Side-chain swaps in a nanobody against a DUF1905 protein

The target is a DUF1905 domain-containing protein from Burkholderiaceae.

Target sequence: MKRIYTYKGFEIAVELEPVWEASGNITLLPPRGFIAVVHIRTAGATRLMIAPIRLTADNQQPFATEAAALMAGFSAGQRVVDDTLVQ

Starting nanobody, numbered sequentially along the chain: QVQLQESGGGLVQAGGSLRLSCAASGRTFSIRRMGWYRQAPGKERELVATIFRSGITNYADSVRGRFTIARDNAKNTVYLQMNSLNPEDTAVYYCNAKSFNRASRTFYDYWGQGTQVTVSS

Modelled complex:
């Protein structure tokens, strides 16, 4: 899953990476959680401004749900953009 | 315009811990992200961990759960706590700072000299 947002002249793309259990038949089990992969670039540019950010929940654990990962990814992207633009 | 001074490297046995430090000086207000990369013999330099001025962190999968990056805003210093070290963590560790150029809307990279971390079995 991937969602793209425009914020203050930047594009923030949040792509979810499922994390699977280490053992067993993965096709019979839901993912253990999700990592939010955040890509930030100047709007209209093809090159990323920085390397992708791989976000996790507390204690470096995957997010429990897709919704939580997307929300955290967009929030983090906004904070990075705001901090980059501060005087 | 930004100088980075690293410390804390050395020799440690497998299962042990080390704490790396990197102090930034010069035009530090422009720094938006600091972090650590490492390069083992015969391999390409790889990202280990980064931390944005906002506190957002990013880790390589190989160190997630074992390493922790933190910053001291008052000292413009970033720390890498490395726990549960194994011989595969042996590398030169480089401090990196990304400075934002507002006119070009691009980042400049500054690098430290590197500090050797050696993990014996």

Every structure here, and every gain, loss or tie in binding, is a computed estimate rather than a measurement.

1. What happens when the binder takes Y to D at position 59, in CDR2, and F to L at position 100, in CDR3? Prediction: the candidate binds far more weakly than the starting design, which remains the baseline. Binder Y59 rests against target Q60, and binder F100 against T84 on the target's helix. With both rings gone, no reliable complex emerges. Lost aromatic surface is a plausible cause, but neither swap can be blamed individually.

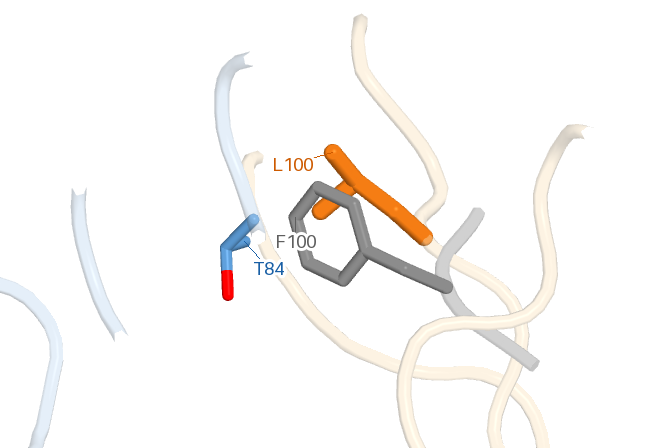
F to L at position 100 beside target T84, with the old side chain gray, the new one orange and target residues blue. Dashes in these pictures mark polar contacts in a single prediction; only those that persist from model to model count as bonds in the text.

2. Does T to V at position 57, in CDR2, make a difference? Prediction: computed binding is about level, so the baseline stays. Both side chains only graze target I53, R54 and L55. Nearby, binder N58 gains a hydrogen bond to the target's P52 backbone, while binder F67 loses its backbone bond to target Q60. Valine is close to threonine in shape, and the hydroxyl seems dispensable here.

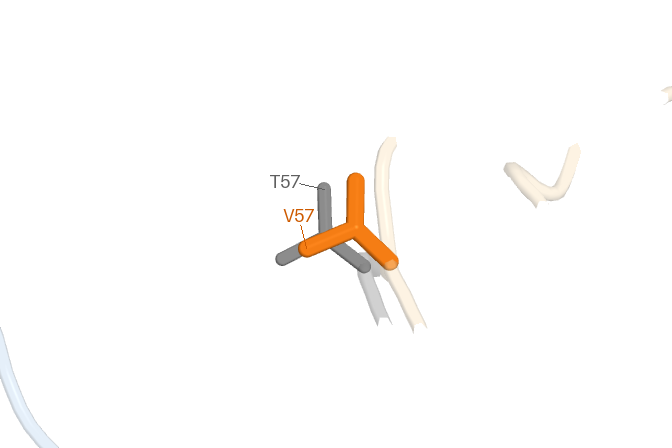
T to V at position 57, with no target residue near enough to be drawn.

3. How does I to Q at position 56, also in CDR2, fare? Prediction: it scores far below the baseline and is dropped. Binder I56 lies against A76 and R79 on the target's helix, whereas the glutamine candidate has no dependable pose. A polar amide probably suits this spot less well than a compact hydrocarbon.

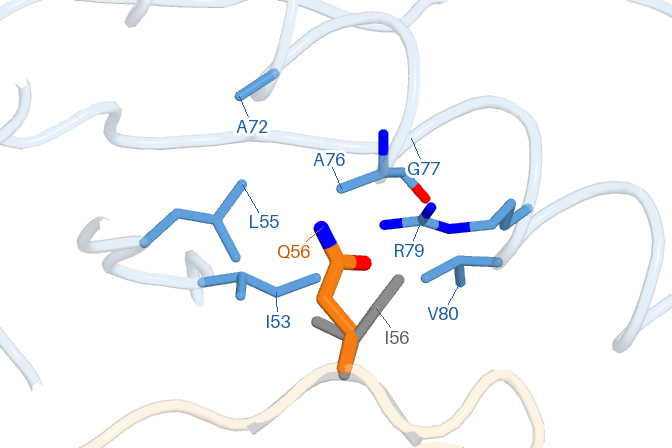
I to Q at position 56, overlaid on the earlier design's pose, near target I53, A76, R79 and V80.

4. What comes of pairing S to D at position 54 with Y to R at position 59, both in CDR2? Prediction: computed binding goes down sharply, and neither swap is kept. Binder S54 sits at the fringe of target R79 and D83, and binder Y59 leans on target Q60. The candidate cannot be placed with confidence. The new aspartate might be repelled by target D83, or the tyrosine might be missed, and this pair cannot separate the two explanations.

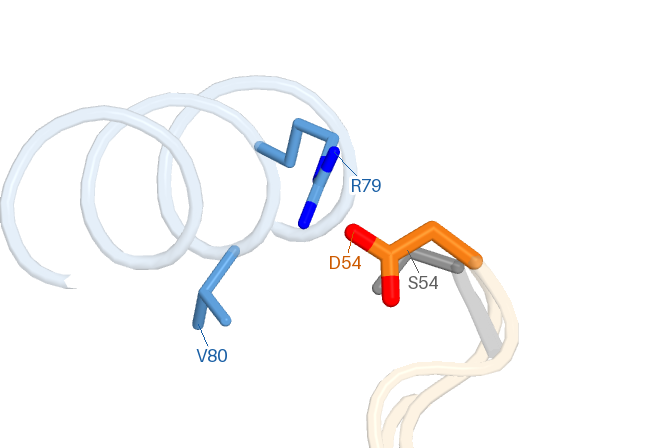
S to D at position 54, overlaid on the earlier design's pose, near target R79 and V80.

5. What is the effect of F to I at position 107, in CDR3? Prediction: the candidate binds much worse, leaving the baseline unchanged. Binder F107 covers the target's hydrophobic M49 and I50, and with isoleucine the binding arrangement becomes uncertain. Since isoleucine is also nonpolar, the patch appears to need the reach or flat face of the ring.

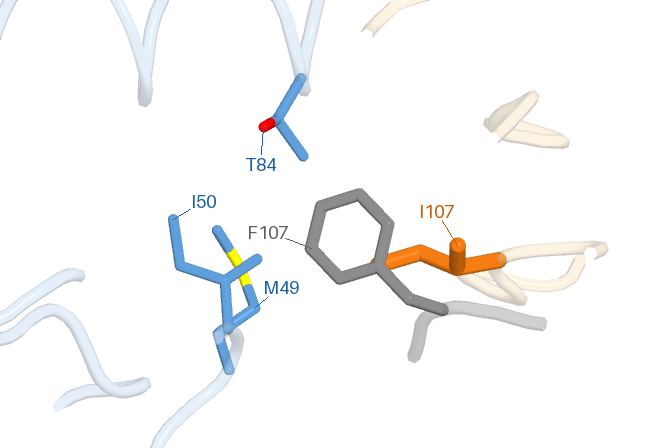
F to I at position 107, with target M49, I50 and T84.

6. Where does N to V at position 58, in CDR2, leave the design? Prediction: it underperforms the baseline in silico and is set aside. Binder N58 lies along the target strand at I53 and R54 and hydrogen-bonds to the R54 backbone. Valine's side chain cannot form that bond, which may be why no convincing pose is found.

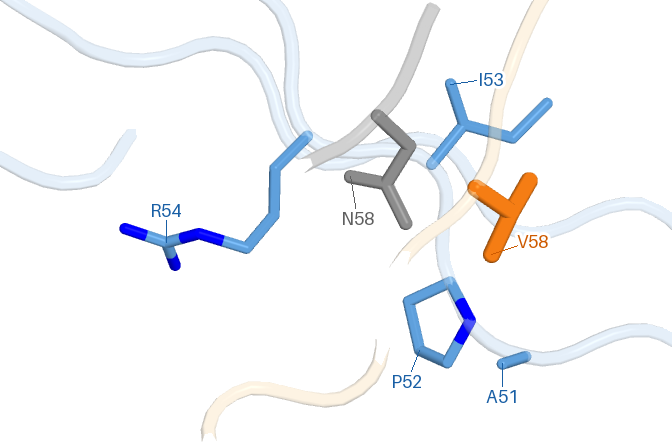
N to V at position 58, with target A51, P52, I53 and R54.

7. How about I to V at position 56? Prediction: the candidate binds more tightly and becomes the baseline. Isoleucine meets target A76 and R79, while valine nestles among target I53, A76 and V80. Binder S54 now leans on target R79, and binder R53 adds a hydrogen bond to the target's D83 backbone. Trimming a carbon while staying nonpolar seems to let CDR2 settle better between helix and strand.

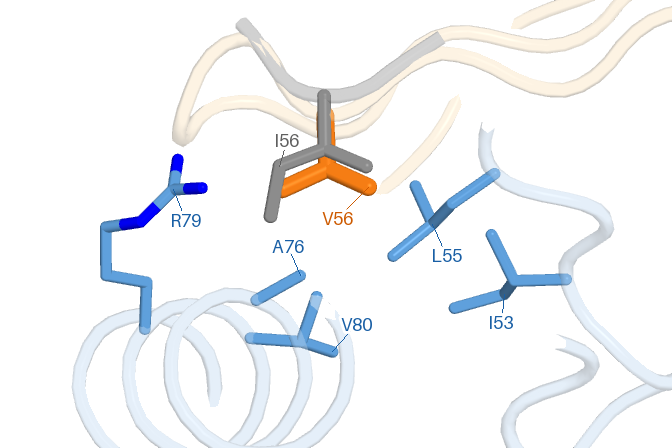
I to V at position 56, with target I53, L55, A76, R79 and V80.

8. What follows from R to K at position 53 together with V to W at position 56, both in CDR2? Prediction: the pair scores well below the baseline and is discarded. Binder R53 has a salt bridge and a hydrogen bond with target D83, and binder V56 fits among target I53, A76 and V80. The candidate yields no trustworthy complex. Tryptophan may be too bulky for that niche, although the lysine could contribute too.

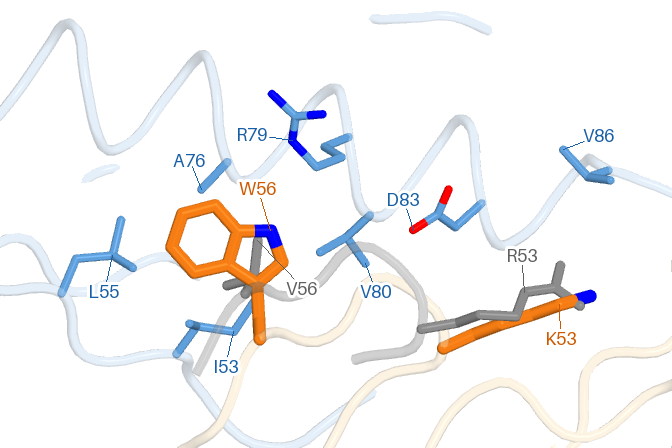
V to W at position 56 and R to K at position 53, with target I53, A76, V80 and D83.

9. And R to K at position 53 by itself? Prediction: binding is weaker, so arginine stays. Lysine still touches target D83 but loses the salt bridge and the bond to its backbone. Positive charge alone is apparently insufficient, perhaps because arginine reaches farther and offers more hydrogen-bond donors. The drop is milder than in candidate 8, suggesting that the tryptophan adds harm there.

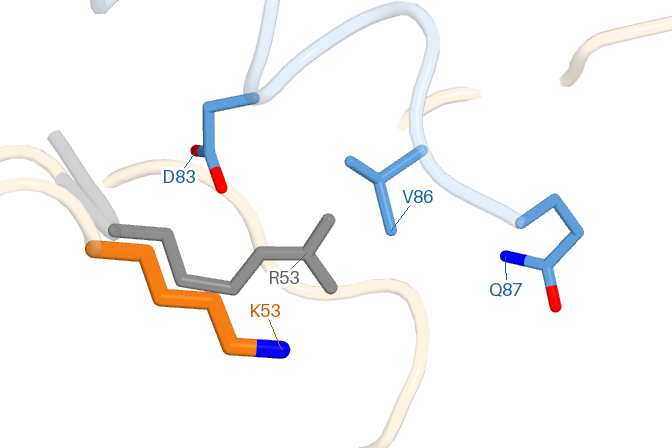
R to K at position 53, with target D83, V86 and Q87.

10. What do K to R at position 98 and F to G at position 107, both in CDR3, do together? Prediction: the candidate binds far worse, and the baseline holds. Binder K98 contacts target I50, and binder F107 contacts target M49 and I50. After the swaps the pose is unresolved. Removing the ring fits the result of candidate 5, but the arginine's share is unknown.

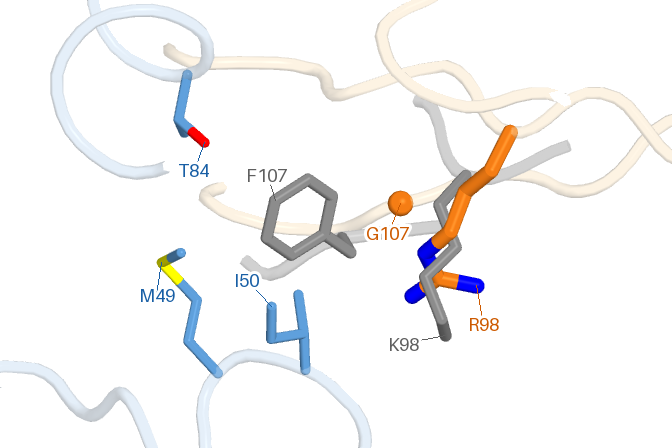
F to G at position 107 and K to R at position 98, with target M49, I50 and T84.

11. How does F to K at position 107 compare? Prediction: computed binding falls steeply, and the swap is rejected. Lysine only brushes target M49 and no longer reaches I50. Binder F100 also loses target T84, though binder R53 gains a hydrogen bond to the target's V86 backbone. A flexible, charged chain seems a poor substitute for a ring on this greasy surface.

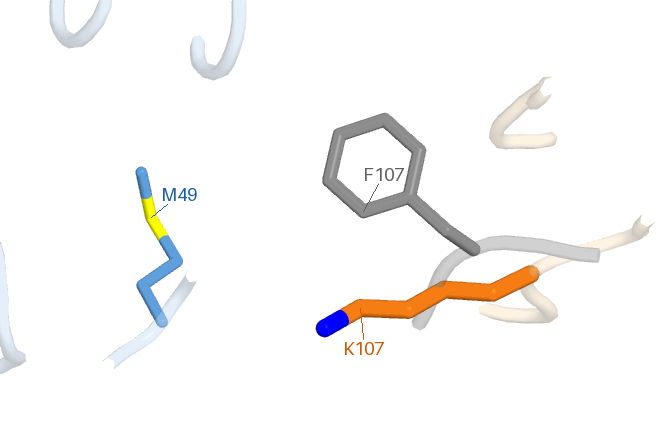
F to K at position 107 near target M49, with the old binder overlaid on the new pose.

12. What results from F to V at position 100 plus R to Y at position 102, both in CDR3? Prediction: the candidate underperforms heavily in silico and is not carried forward. Binder F100 sits on target T84, while binder R102 hydrogen-bonds to the target's L85 backbone and lies against Q87. No credible pose remains. Either swap could loosen CDR3's hold on the end of the helix.

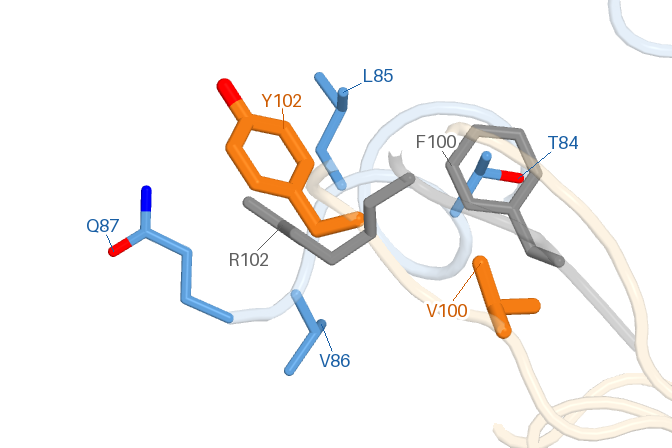
R to Y at position 102 and F to V at position 100, with target T84, L85, V86 and Q87.

13. What does R to V at position 53 bring? Prediction: it scores below the baseline, which is retained. Valine keeps touching target D83 but, like lysine, lacks arginine's salt bridge and hydrogen bond. Binder S54 gives up its contact with target R79 and hydrogen-bonds to D83 instead, which apparently does not make up the loss.

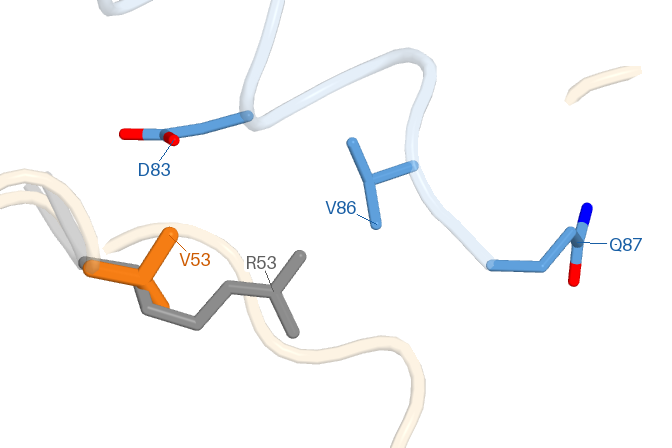
R to V at position 53, with target D83, V86 and Q87.

14. What happens with R to M at position 105, in CDR3? Prediction: the candidate binds better and takes over as the baseline. Arginine rests against target F10, whereas methionine only skims F10 and L85, so the contacts do not explain the gain. Possibly an uncharged chain is simply more comfortable beside these hydrophobic residues.

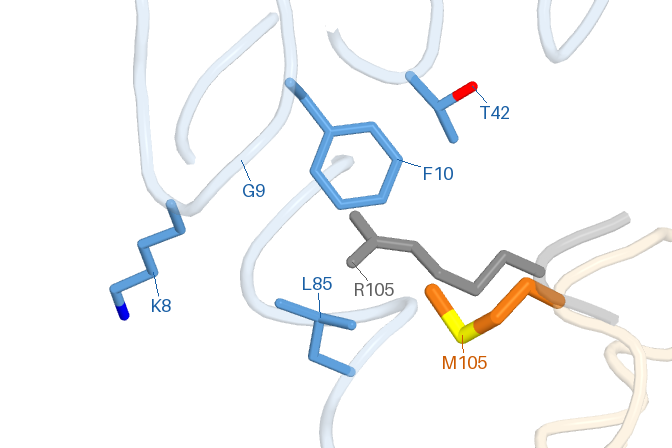
R to M at position 105, with target K8, F10 and L85.

15. How does the design respond to N to L at position 58? Prediction: computed binding goes down a long way, and asparagine stays. Binder N58 touches target I53 and bonds to the target's R54 backbone, while the leucine candidate finds no secure placement. Leucine is roughly asparagine's size, so the missing polar amide is the likelier cause, as with valine.

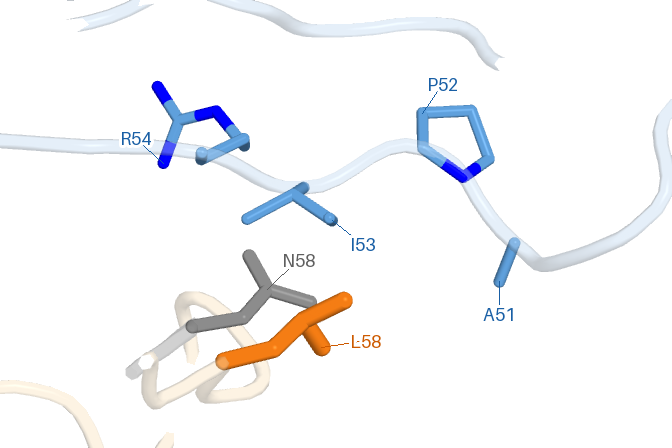
N to L at position 58, with target A51, P52, I53 and R54.

16. What about F to W at position 52, in CDR2, with Y to I at position 108, in CDR3? Prediction: the candidate outperforms the baseline in silico and replaces it, carrying both swaps forward. Tryptophan keeps phenylalanine's contacts with target I50 and V80 but not I53. Position 108 has no lasting target contact before or after. Binder V56 adds contact with target R79, and binder S54 hydrogen-bonds to target D83. Meanwhile binder R53 loses its salt bridge and hydrogen bond to D83, and binder R32 stops pressing against that residue. The broader ring may cover the hydrophobic patch better, but neither swap is tested alone.

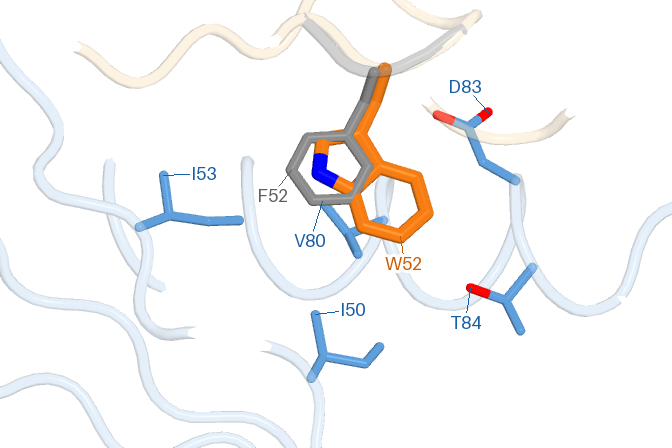
F to W at position 52, with target I50, I53, V80, D83 and T84.

17. Where does N to R at position 58 lead? Prediction: the candidate binds much more weakly and is dropped. Arginine touches target P52 and bonds to its backbone, abandoning asparagine's contacts with target I53 and R54. Binder F100 and F107 both lose target L48, although F107 picks up M49. Taken with valine and leucine, this suggests that the site needs a short polar group in just the right place.

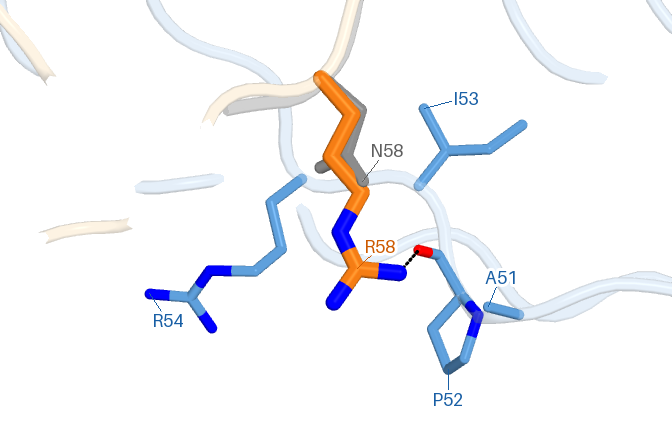
N to R at position 58, with target A51, P52, I53 and R54.

18. What is the outcome of W to V at position 52 combined with F to L at position 100? Prediction: it scores far below the baseline, and both rings stay. Binder W52 covers target I50 and V80, and binder F100 covers target L48 and T84. With the smaller side chains, the complex is no longer well defined. Reduced hydrophobic coverage is a reasonable explanation, though the loss cannot be divided between the swaps.

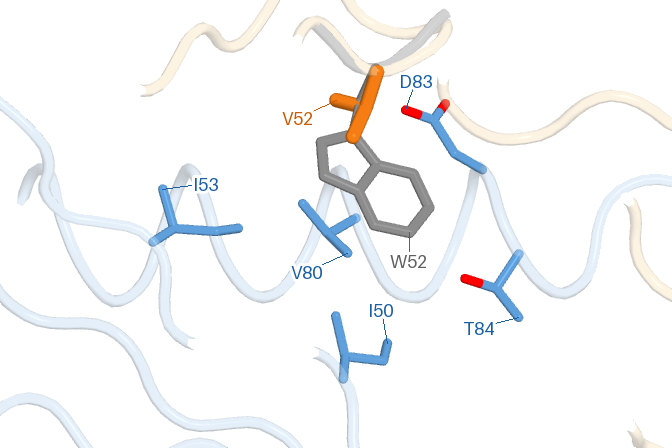
W to V at position 52, overlaid on the earlier design's pose, near target I50, I53, V80 and T84.

19. Do F to S at position 29, in CDR1, and S to E at position 104, in CDR3, matter? Prediction: computed binding is essentially unchanged, and the baseline stands. Neither position makes sustained contact with the target in either design, which probably explains why such different chemistry is tolerated.

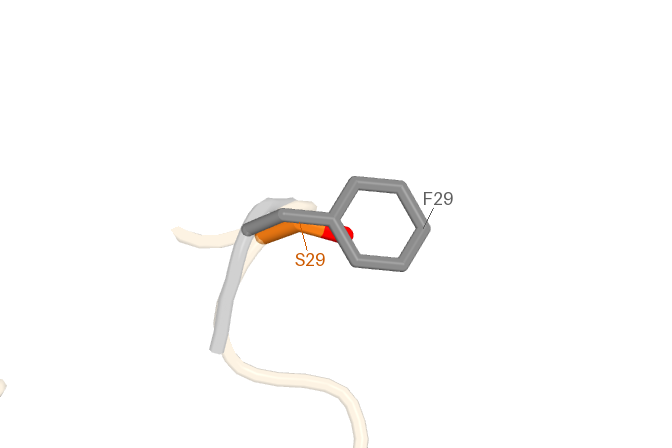
F to S at position 29, with no target residue close enough to appear.

The best design overall is candidate 16, which is predicted to bind far better than the start and has a confidently modelled interface. It carries F to W at position 52, I to V at position 56, R to M at position 105 and Y to I at position 108.

Final sequence: QVQLQESGGGLVQAGGSLRLSCAASGRTFSIRRMGWYRQAPGKERELVATIWRSGVTNYADSVRGRFTIARDNAKNTVYLQMNSLNPEDTAVYYCNAKSFNRASMTFIDYWGQGTQVTVSS

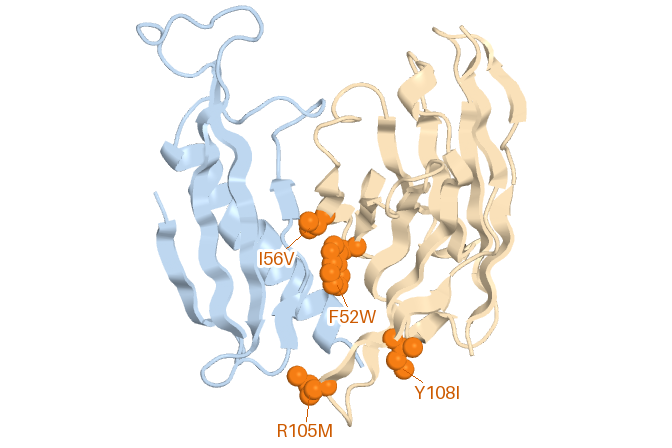
The whole final complex, with the target pale blue, the binder pale orange and side chains that differ from the start as orange spheres.

For this target, the predictions favor nonpolar coverage of the surface formed by its L48, I50, I53, A76, V80 and T84. That means phenylalanine at binder position 107 and a small hydrophobic residue, valine, at 56. The rings of binder W52 and F100 appear to belong here too, although those positions are only changed in paired swaps. Beside target F10, methionine at binder position 105 is preferred to arginine.

Around this core, the predictions favor precisely placed polar groups. Binder N58 bonds to the target's R54 backbone, and none of its tested replacements matches it. Arginine at binder position 53 does better than lysine or valine, even though its salt bridge is absent from the final model, where binder S54 bonds to target D83. Binder R32 and R102 hold backbone atoms along target D83 to V86, and framework D61 pairs with target R54, but these roles are not tested individually.

The changes to avoid, on these predictions, are removing the ring at binder position 107, putting polar or probably very bulky residues at 56, and making 58 hydrophobic or long and charged. Binder positions 29, 57 and 104 tolerate the swaps tried but show no computed gain.